The target is a DUF2169 domain-containing protein from an unclassified Streptomyces.

Target sequence: MRHVRIAPLPDGYGYNLDPQPYRDALPGLLDALPPGARRFAADPGHYDFTGPRCVKDLTLARSTLTDSEGTLTLDLAFAPNEWKHPDALHLRYADVRAFRPDADEPDGLLPRLGALQLDELLPHRTGVSHELAFVCGTLTVHAADLTAAWH

Starting minibinder sequence: MTKKKKIDLPDLDVEITLTEDDDGTKSITVDRKNEDSSVFLSPDPEDEDADADVKLSLGNGQYRELKGFDLDPDTSFPGLNATVELVVEDD

The two are predicted to dock like this:
């Protein structure tokens, strides 16, 4: 994360999730973001922790990596948190150049990501870099663009 | 016509589906079996063995076997600067 801040709370119960530095930087990033990433990042509900379309508390239910003649597409399906989200979030990344999960879980046998905390979309030489921070890991995707759909 | 192979990994609470369409498009899907599982493709965190891990070949053409399975060796994803190769044995 370049701007977004995530820190454990001092009492050990939960996390301080601060997307505001990214929100402050975002107006300067929009022109450099590809159109789908721009729309997703600029959604006013994106970091509204009480809202139905915030990324916080989603869980990754399905990932699909598709190779069509060397062009890679990544589809991520996020299941809703039953108490917050009426819809699931589907992300489709076009022309994927990197897909890097990195789990923090110390048992090491099976990386488990947990619930999504915050994400960050940055301009990248491929188009966009999308970093997703989960409770127990991070996922980074470099792609030409992404499309987000709630349904 | 779409060819599918499903591999159930009960130790990992995931199901892996390999798909090939008649135009040669290939995909690998990882589905979680319960809400406590995460769905991801991950490098093996250990060098020598991955007794319960889902393994991929990334960035060097090497691959590692899934525990108890061989997957279709024709699965590859060259656009990631990596080859995802899975070993599949019949029986």
């Amino acid at each position: 994360m370049r701007h977004v801040r995530i820190a454990p709370l001092p009492d050990g119960y939960g996390y301080n999730l601060d997307p505001q530095p990214y929100r402050d930087a975002l107006p300067g990033l929009l022109d450099a973001l590809p159109p789908g990433a721009r729309r997703f990042a600029a959604d006013p509900g994106h970091y509204d922790f009480t809202g139905p379309r915030c990324v916080k508390d989603l869980t990754l239910a399905r990932s699909t990596l598709t190779d069509s003649e060397g062009t890679l597409t990544l589809d991520l399906a996020f299941a809703p948190n039953e108490w917050k989200h009426p819809d699931a979030l589907h992300l489709r990344y076009a022309d994927v150049r990197a897909f890097r999960p990195d789990a923090d879980e110390p048992d090491g046998l099976l990386p488990r990501l947990g619930a999504l905390q915050l994400d960050e979309l940055l301009p990248h030489r491929t188009g966009v870099s999308h970093e997703l921070a989960f409770v127990c890991g991070t996922l980074t995707v470099h792609a030409a663009d992404l499309t987000a759909a709630w349904h | 016509m779409t060819k599918k192979k499903k591999i159930d990994l009960p130790d990992l609470d995931v199901e892996i589906t390999l798909t090939e369409d008649d135009d040669g498009t290939k995909s690998i899907t990882v589905d979680r079996k319960n809400e406590d599982s995460s769905v991801f493709l991950s490098p093996d965190p250990e060098d020598e063995d991955a007794d319960a891990d889902v393994k991929l070949s990334l960035g060097n053409g090497q691959y590692r076997e899934l525990k108890g399975f061989d997957l279709d060796p024709d699965t590859s994803f060259p656009g990631l600067n990596a080859t995802v190769e899975l070993v599949v044995e019949d029986d």

All structures and binding effects described here are computed, not measured.

## Mutant 1

The binder's edits are K to R at position 26, S to P at 37 and F to S at 40. K26 pairs backbones with target D67, S37 grazes target L60 and R112, and F40 rests on target P101, P111 and L113.

Scored against the parent, the best design so far, this mutant is predicted to bind worse. No reliable pose emerges, so the responsible edit is unclear.

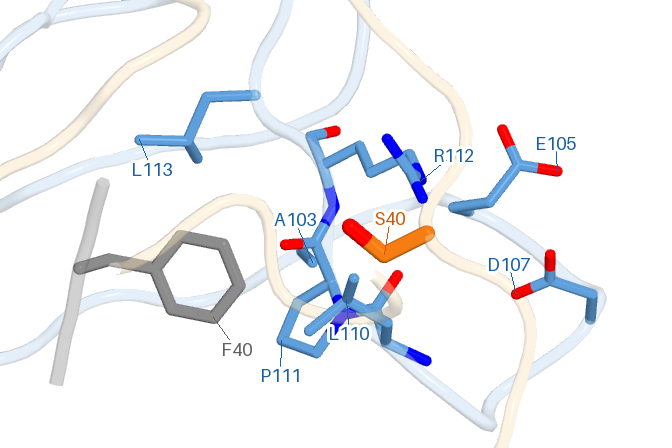
F to S at position 40, overlaid on the parent's pose near target P111 and L113, with the old side chain gray, the new one orange and target residues blue. These views use one predicted model apiece and draw its polar contacts as dashes; only those that persist from model to model count as bonds in the text.

## Mutant 2

D becomes N at position 31, and S becomes Q at 76. D31 forms a salt bridge with target R62, while S76 has no lasting target contact.

Relative to the parent, the pair seems to disfavor complex formation, and the model cannot place the binder confidently. Losing the charge opposite R62 is a plausible cause.

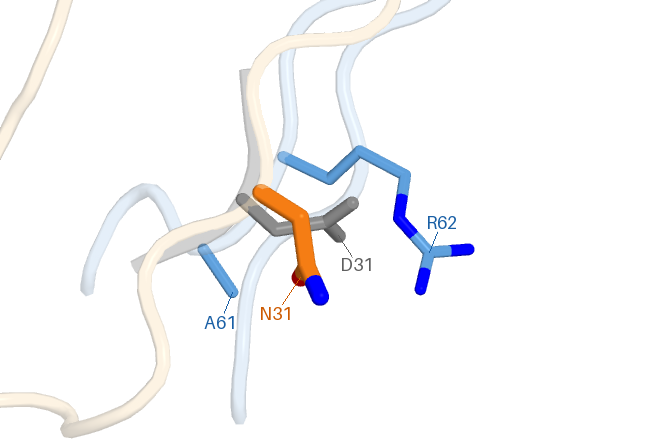
D to N at position 31, with target A61 and R62.

## Mutant 3

The edits are R to L at position 32 and F to S at 40. R32 hydrogen-bonds to target T59 and pairs backbones with target A61, while F40 covers the target's P101, P111 and L113.

With these changes, predicted affinity falls and the pose becomes uncertain. Leucine has no polar tip and serine offers little nonpolar surface, so either could contribute.

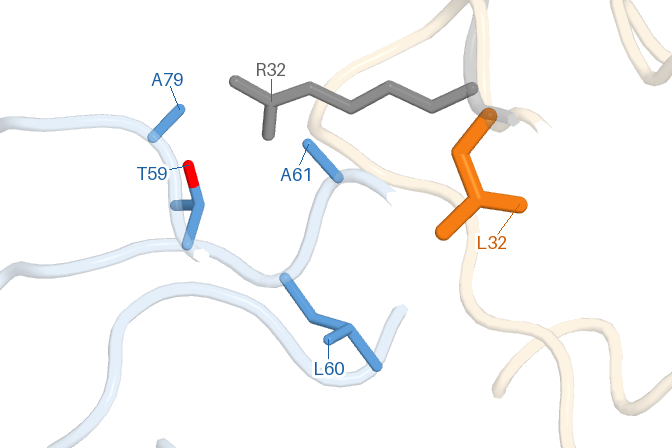
R to L at position 32, with target T59, L60 and A61.

## Mutant 4

F changes to A at position 40, and G to S at 79. F40 sits on the same proline-rich target patch, and G79 just reaches target L72.

The mutant's computed binding is judged about equivalent, and the parent stays. The pose shifts: A40 retains only target P101, S79 makes no steady contact, and binder S38 trades a hydrogen bond to the backbone of target L113 for one to L60. Repositioning may compensate for the missing ring.

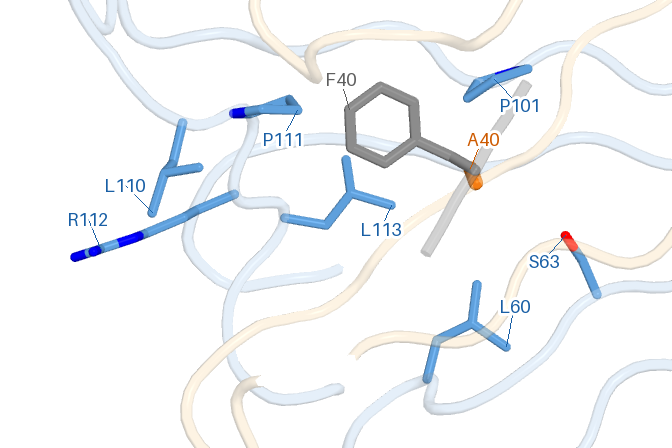
F to A at position 40, with target P101, P111 and L113.

## Mutant 5

This mutant has T to D at position 29, S to H at 38 and F to L at 40. T29 hydrogen-bonds to target T64, S38 to the backbone of target L113 and G114, and F40 lies beside L113.

In the model, these edits appear to disfavor the complex, leaving no trustworthy pose. Aspartate suits strands poorly and histidine may crowd the target loop, but neither is tested alone.

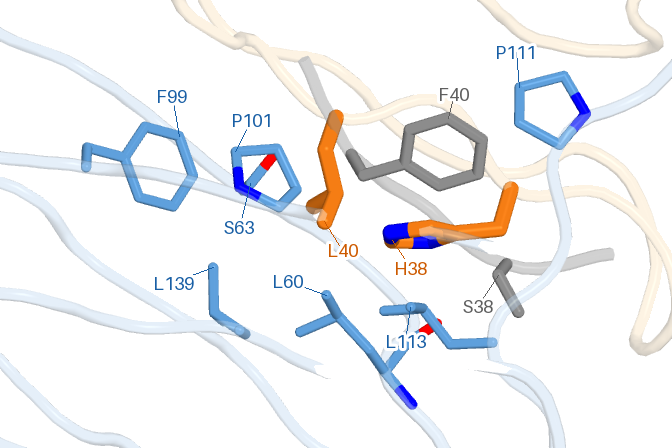
S to H at position 38 and F to L at 40, with target P101, P111 and L113.

## Mutant 6

The edits are R to L at position 32, D to K at 36 and P to K at 78. R32 engages target T59 and A61, while D36 and P78 brush target R112 and D67, respectively.

Expected affinity drops, again without a dependable pose. Lysine at 36 might repel target R112, though that is an inference from charge alone.

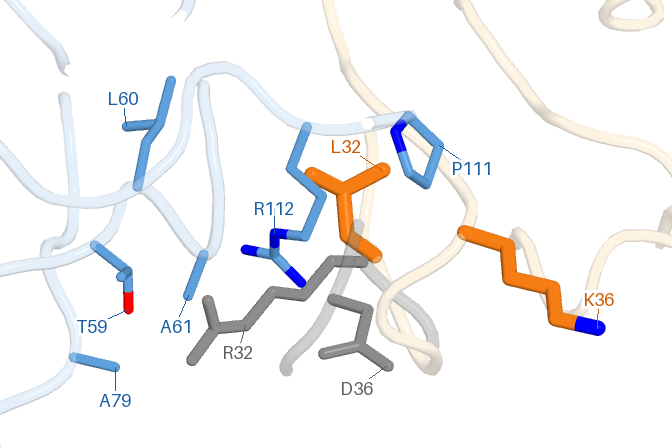
R to L at position 32 and D to K at 36, with target T59, A61 and R112.

## Mutant 7

D becomes Y at position 31, P becomes I at 43, and E becomes N at 46. D31 pairs with target R62, P43 skims target P101, and E46 has no regular partner.

Predicted binding is judged worse than the parent's, with no settled pose. As in mutant 2, the acid facing R62 is gone, which suggests that its charge matters.

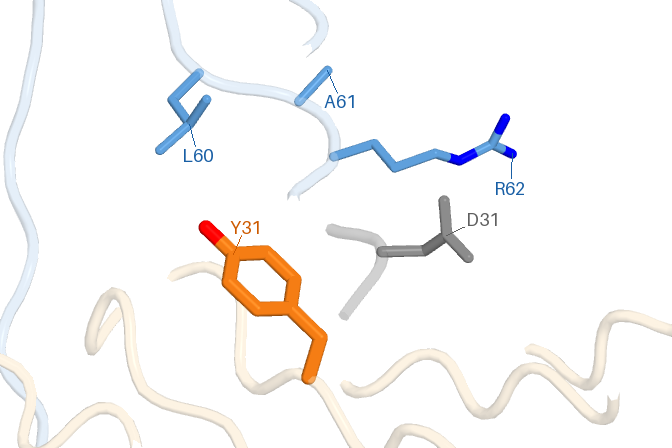
D to Y at position 31, overlaid on the parent's pose, with target A61 and R62.

## Mutant 8

The edits are L to I at position 41 and G to R at 61. L41, in a strand, leans on target L65 and F99. G61, in a loop, makes no stable contact.

Relative to the parent, the pair is predicted to favor complex formation, and this mutant becomes the parent. In a shifted pose, binder R61 forms a salt bridge with target E105, while I41 touches its partners only lightly. The new charge pair may help, as may isoleucine's preference for strands.

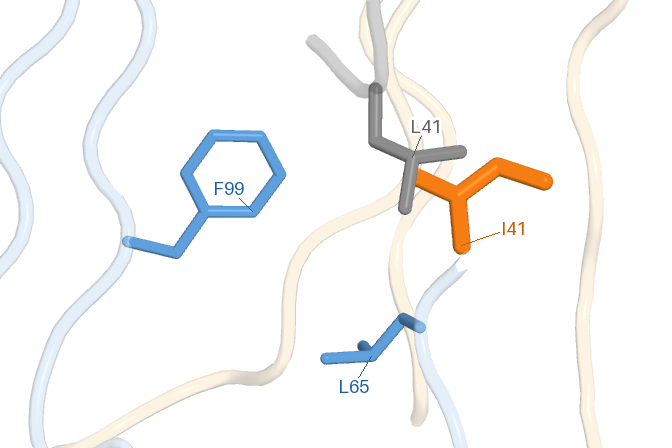
L to I at position 41, with target L65 and F99.

## Mutant 9

P changes to A at position 43, and D to E at 44. In the new parent, P43 nestles against target L65, L72 and F99, while D44 has no persistent contact.

Modelled affinity rises sharply, and both edits are carried forward. A43 now hydrogen-bonds backbone to backbone with target F99, E44 grazes target F99 and R100, and binder I41 settles onto target S63 and L65. Proline lacks a backbone NH, so removing it probably lets the strands pair.

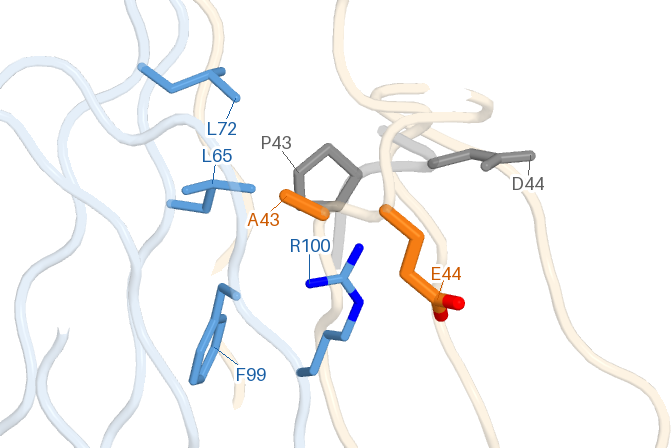
P to A at position 43 and D to E at 44, with target L65, F99 and R100.

## Mutant 10

The edits are K to R at position 26 and A to P at 43. K26 and A43 pair backbones with target D67 and F99, respectively.

Against the parent, computed binding is judged far worse. R26 keeps its backbone bond, but P43 loses steady contact and the pose shifts. This supports the idea that position 43 needs a backbone free to pair.

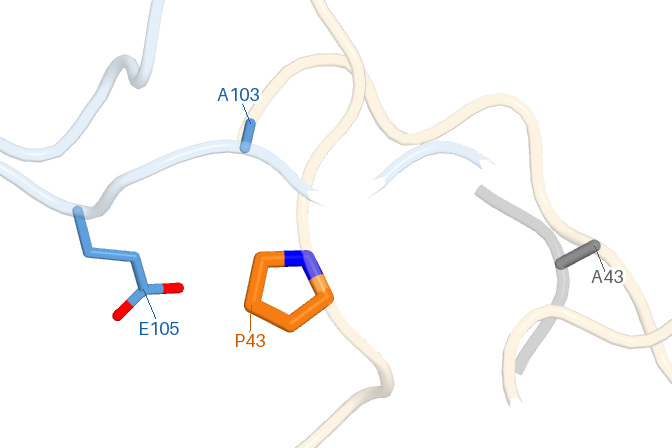
A to P at position 43, with the parent overlaid on the new pose and target A103 and E105 drawn.

## Mutant 11

K becomes Q at position 26, V becomes M at 30, and E becomes D at 44. K26 and V30 pair backbones with target D67 and S63, and E44 lightly touches target F99 and R100.

The prediction is that these edits strongly disfavor the complex. Both backbone pairings survive, and D44 even gains a salt bridge with target R100, although binder E48 loses contact with target R125. The contacts do not readily explain so large a drop.

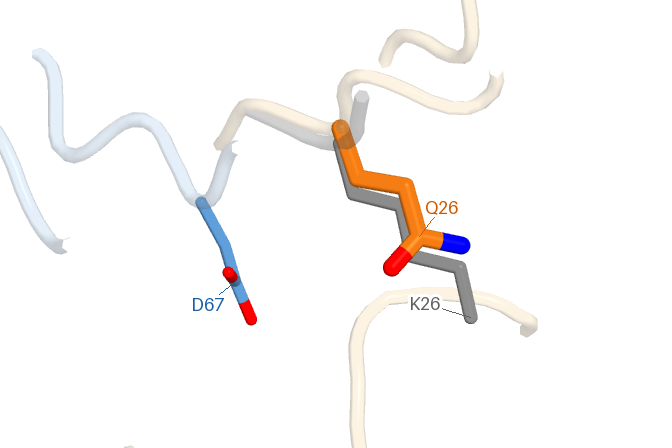
K to Q at position 26, with target D67.

## Mutant 12

The edits are R to L at position 32 and G to L at 59. R32 now lies against target L60 and A61, and G59 barely reaches target E105 and P111.

With this pair, predicted affinity declines. L32 preserves the old contacts and L59 adds packing against target A103 and P111, while binder E48 loses a hydrogen bond to target R125. The cause is unclear, but leucine at 32 has accompanied a setback every time.

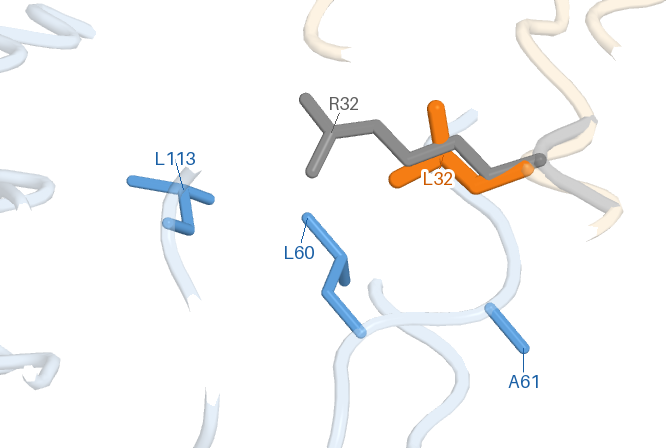
R to L at position 32, with target L60 and A61.

## Mutant 13

F changes to V at position 40, E to W at 48 and N to L at 60. F40 contacts target P101, A103 and L113, E48 forms a salt bridge with target R125, and N60 brushes target E105 and P111.

The mutant's modelled binding is judged far worse, with no credible pose. Exchanging polar loop residues for hydrophobic ones near target charges may be costly, though the edit at 40 could share the blame.

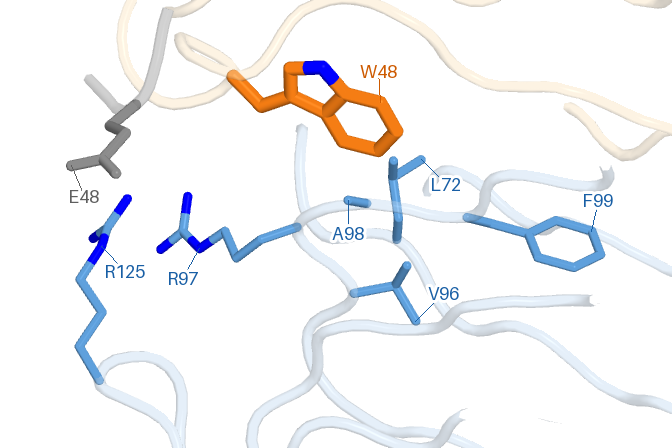
E to W at position 48, overlaid on the parent's pose, with target R97, F99 and R125.

## Mutant 14

The edits are K to R at position 26, E to Q at 35 and P to E at 45. K26 pairs backbones with target D67, E35 touches target T59, and P45 rests on target A98.

Relative to the parent, the edits are expected to favor complex formation, and all are kept. E45 gains a backbone hydrogen bond and a salt bridge with target R97. Binder R26 and E44 form salt bridges with target D67 and R100, while Q35 only skims target R112. Longer strand pairing and matched charges probably help together.

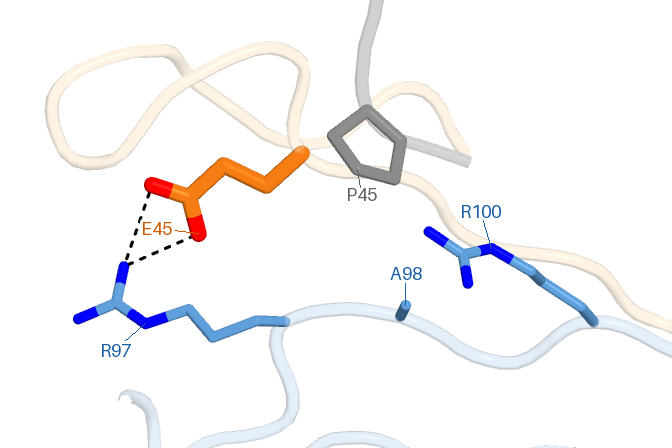
P to E at position 45, with target R97, A98 and R100.

## Mutant 15

Q becomes P at position 35, S becomes A at 37, and D becomes N at 47. Q35 and S37 both graze target R112, S37 also target P111, and D47 has no consistent contact.

Computed affinity falls steeply, so the parent stays. Contacts at the edited sites change little, but binder I41 loses its packing against target S63 and F99. Proline may distort the loop leading into that strand, though the contacts leave the cause open.

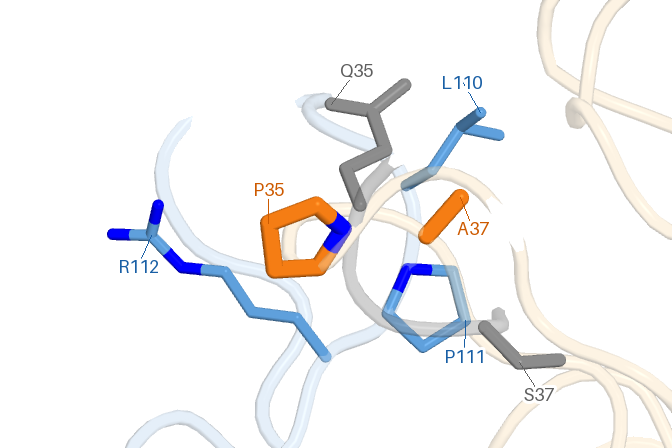
Q to P at position 35 and S to A at 37, with target P111 and R112.

## What the target wants

The best design is mutant 14, which has a confidently modelled interface and is predicted to bind far better than the start.

Final sequence: MTKKKKIDLPDLDVEITLTEDDDGTRSITVDRKNQDSSVFISAEEEDEDADADVKLSLGNRQYRELKGFDLDPDTSFPGLNATVELVVEDD

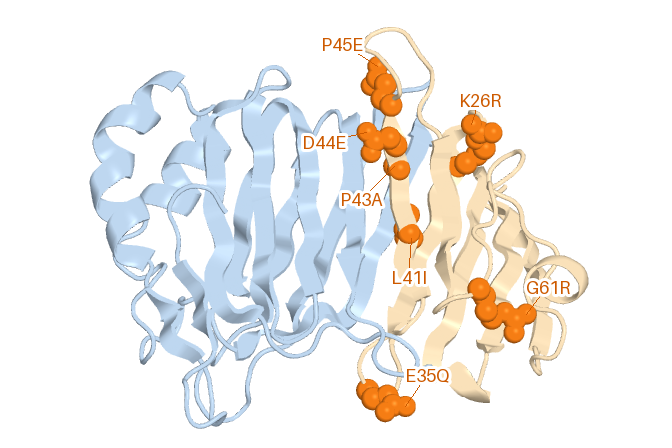
The final complex, with the target pale blue, the binder pale orange and side chains that differ from the start as orange spheres.

The predictions favor a binder that pairs with two target strands: binder positions 26 to 32 along target D67 to A61, and positions 43 and 45 with target F99 and R97. Between these strands, binder I41 supplies a branched hydrophobic side chain for target L65 and F99. Binder F40 covers the target's P101, P111 and L113, although alanine was tolerated in one shifted pose.

Around this core, the predictions favor complementary charges: binder acids at 31, 44 and 45 facing target R62, R100 and R97, and arginine at 26 facing target D67. Binder R32 and N60 provide polar contacts with target T59 and E105. Binder R61 is retained, but its salt bridge does not persist in the final model.

The clearest thing to avoid is proline where the strands pair, at 43 and probably 45. Removing the acid at 31, placing leucine at 32 and putting hydrophobic residues at 48, 59 or 60 also look unfavorable in the predictions, though each was tried only alongside other edits.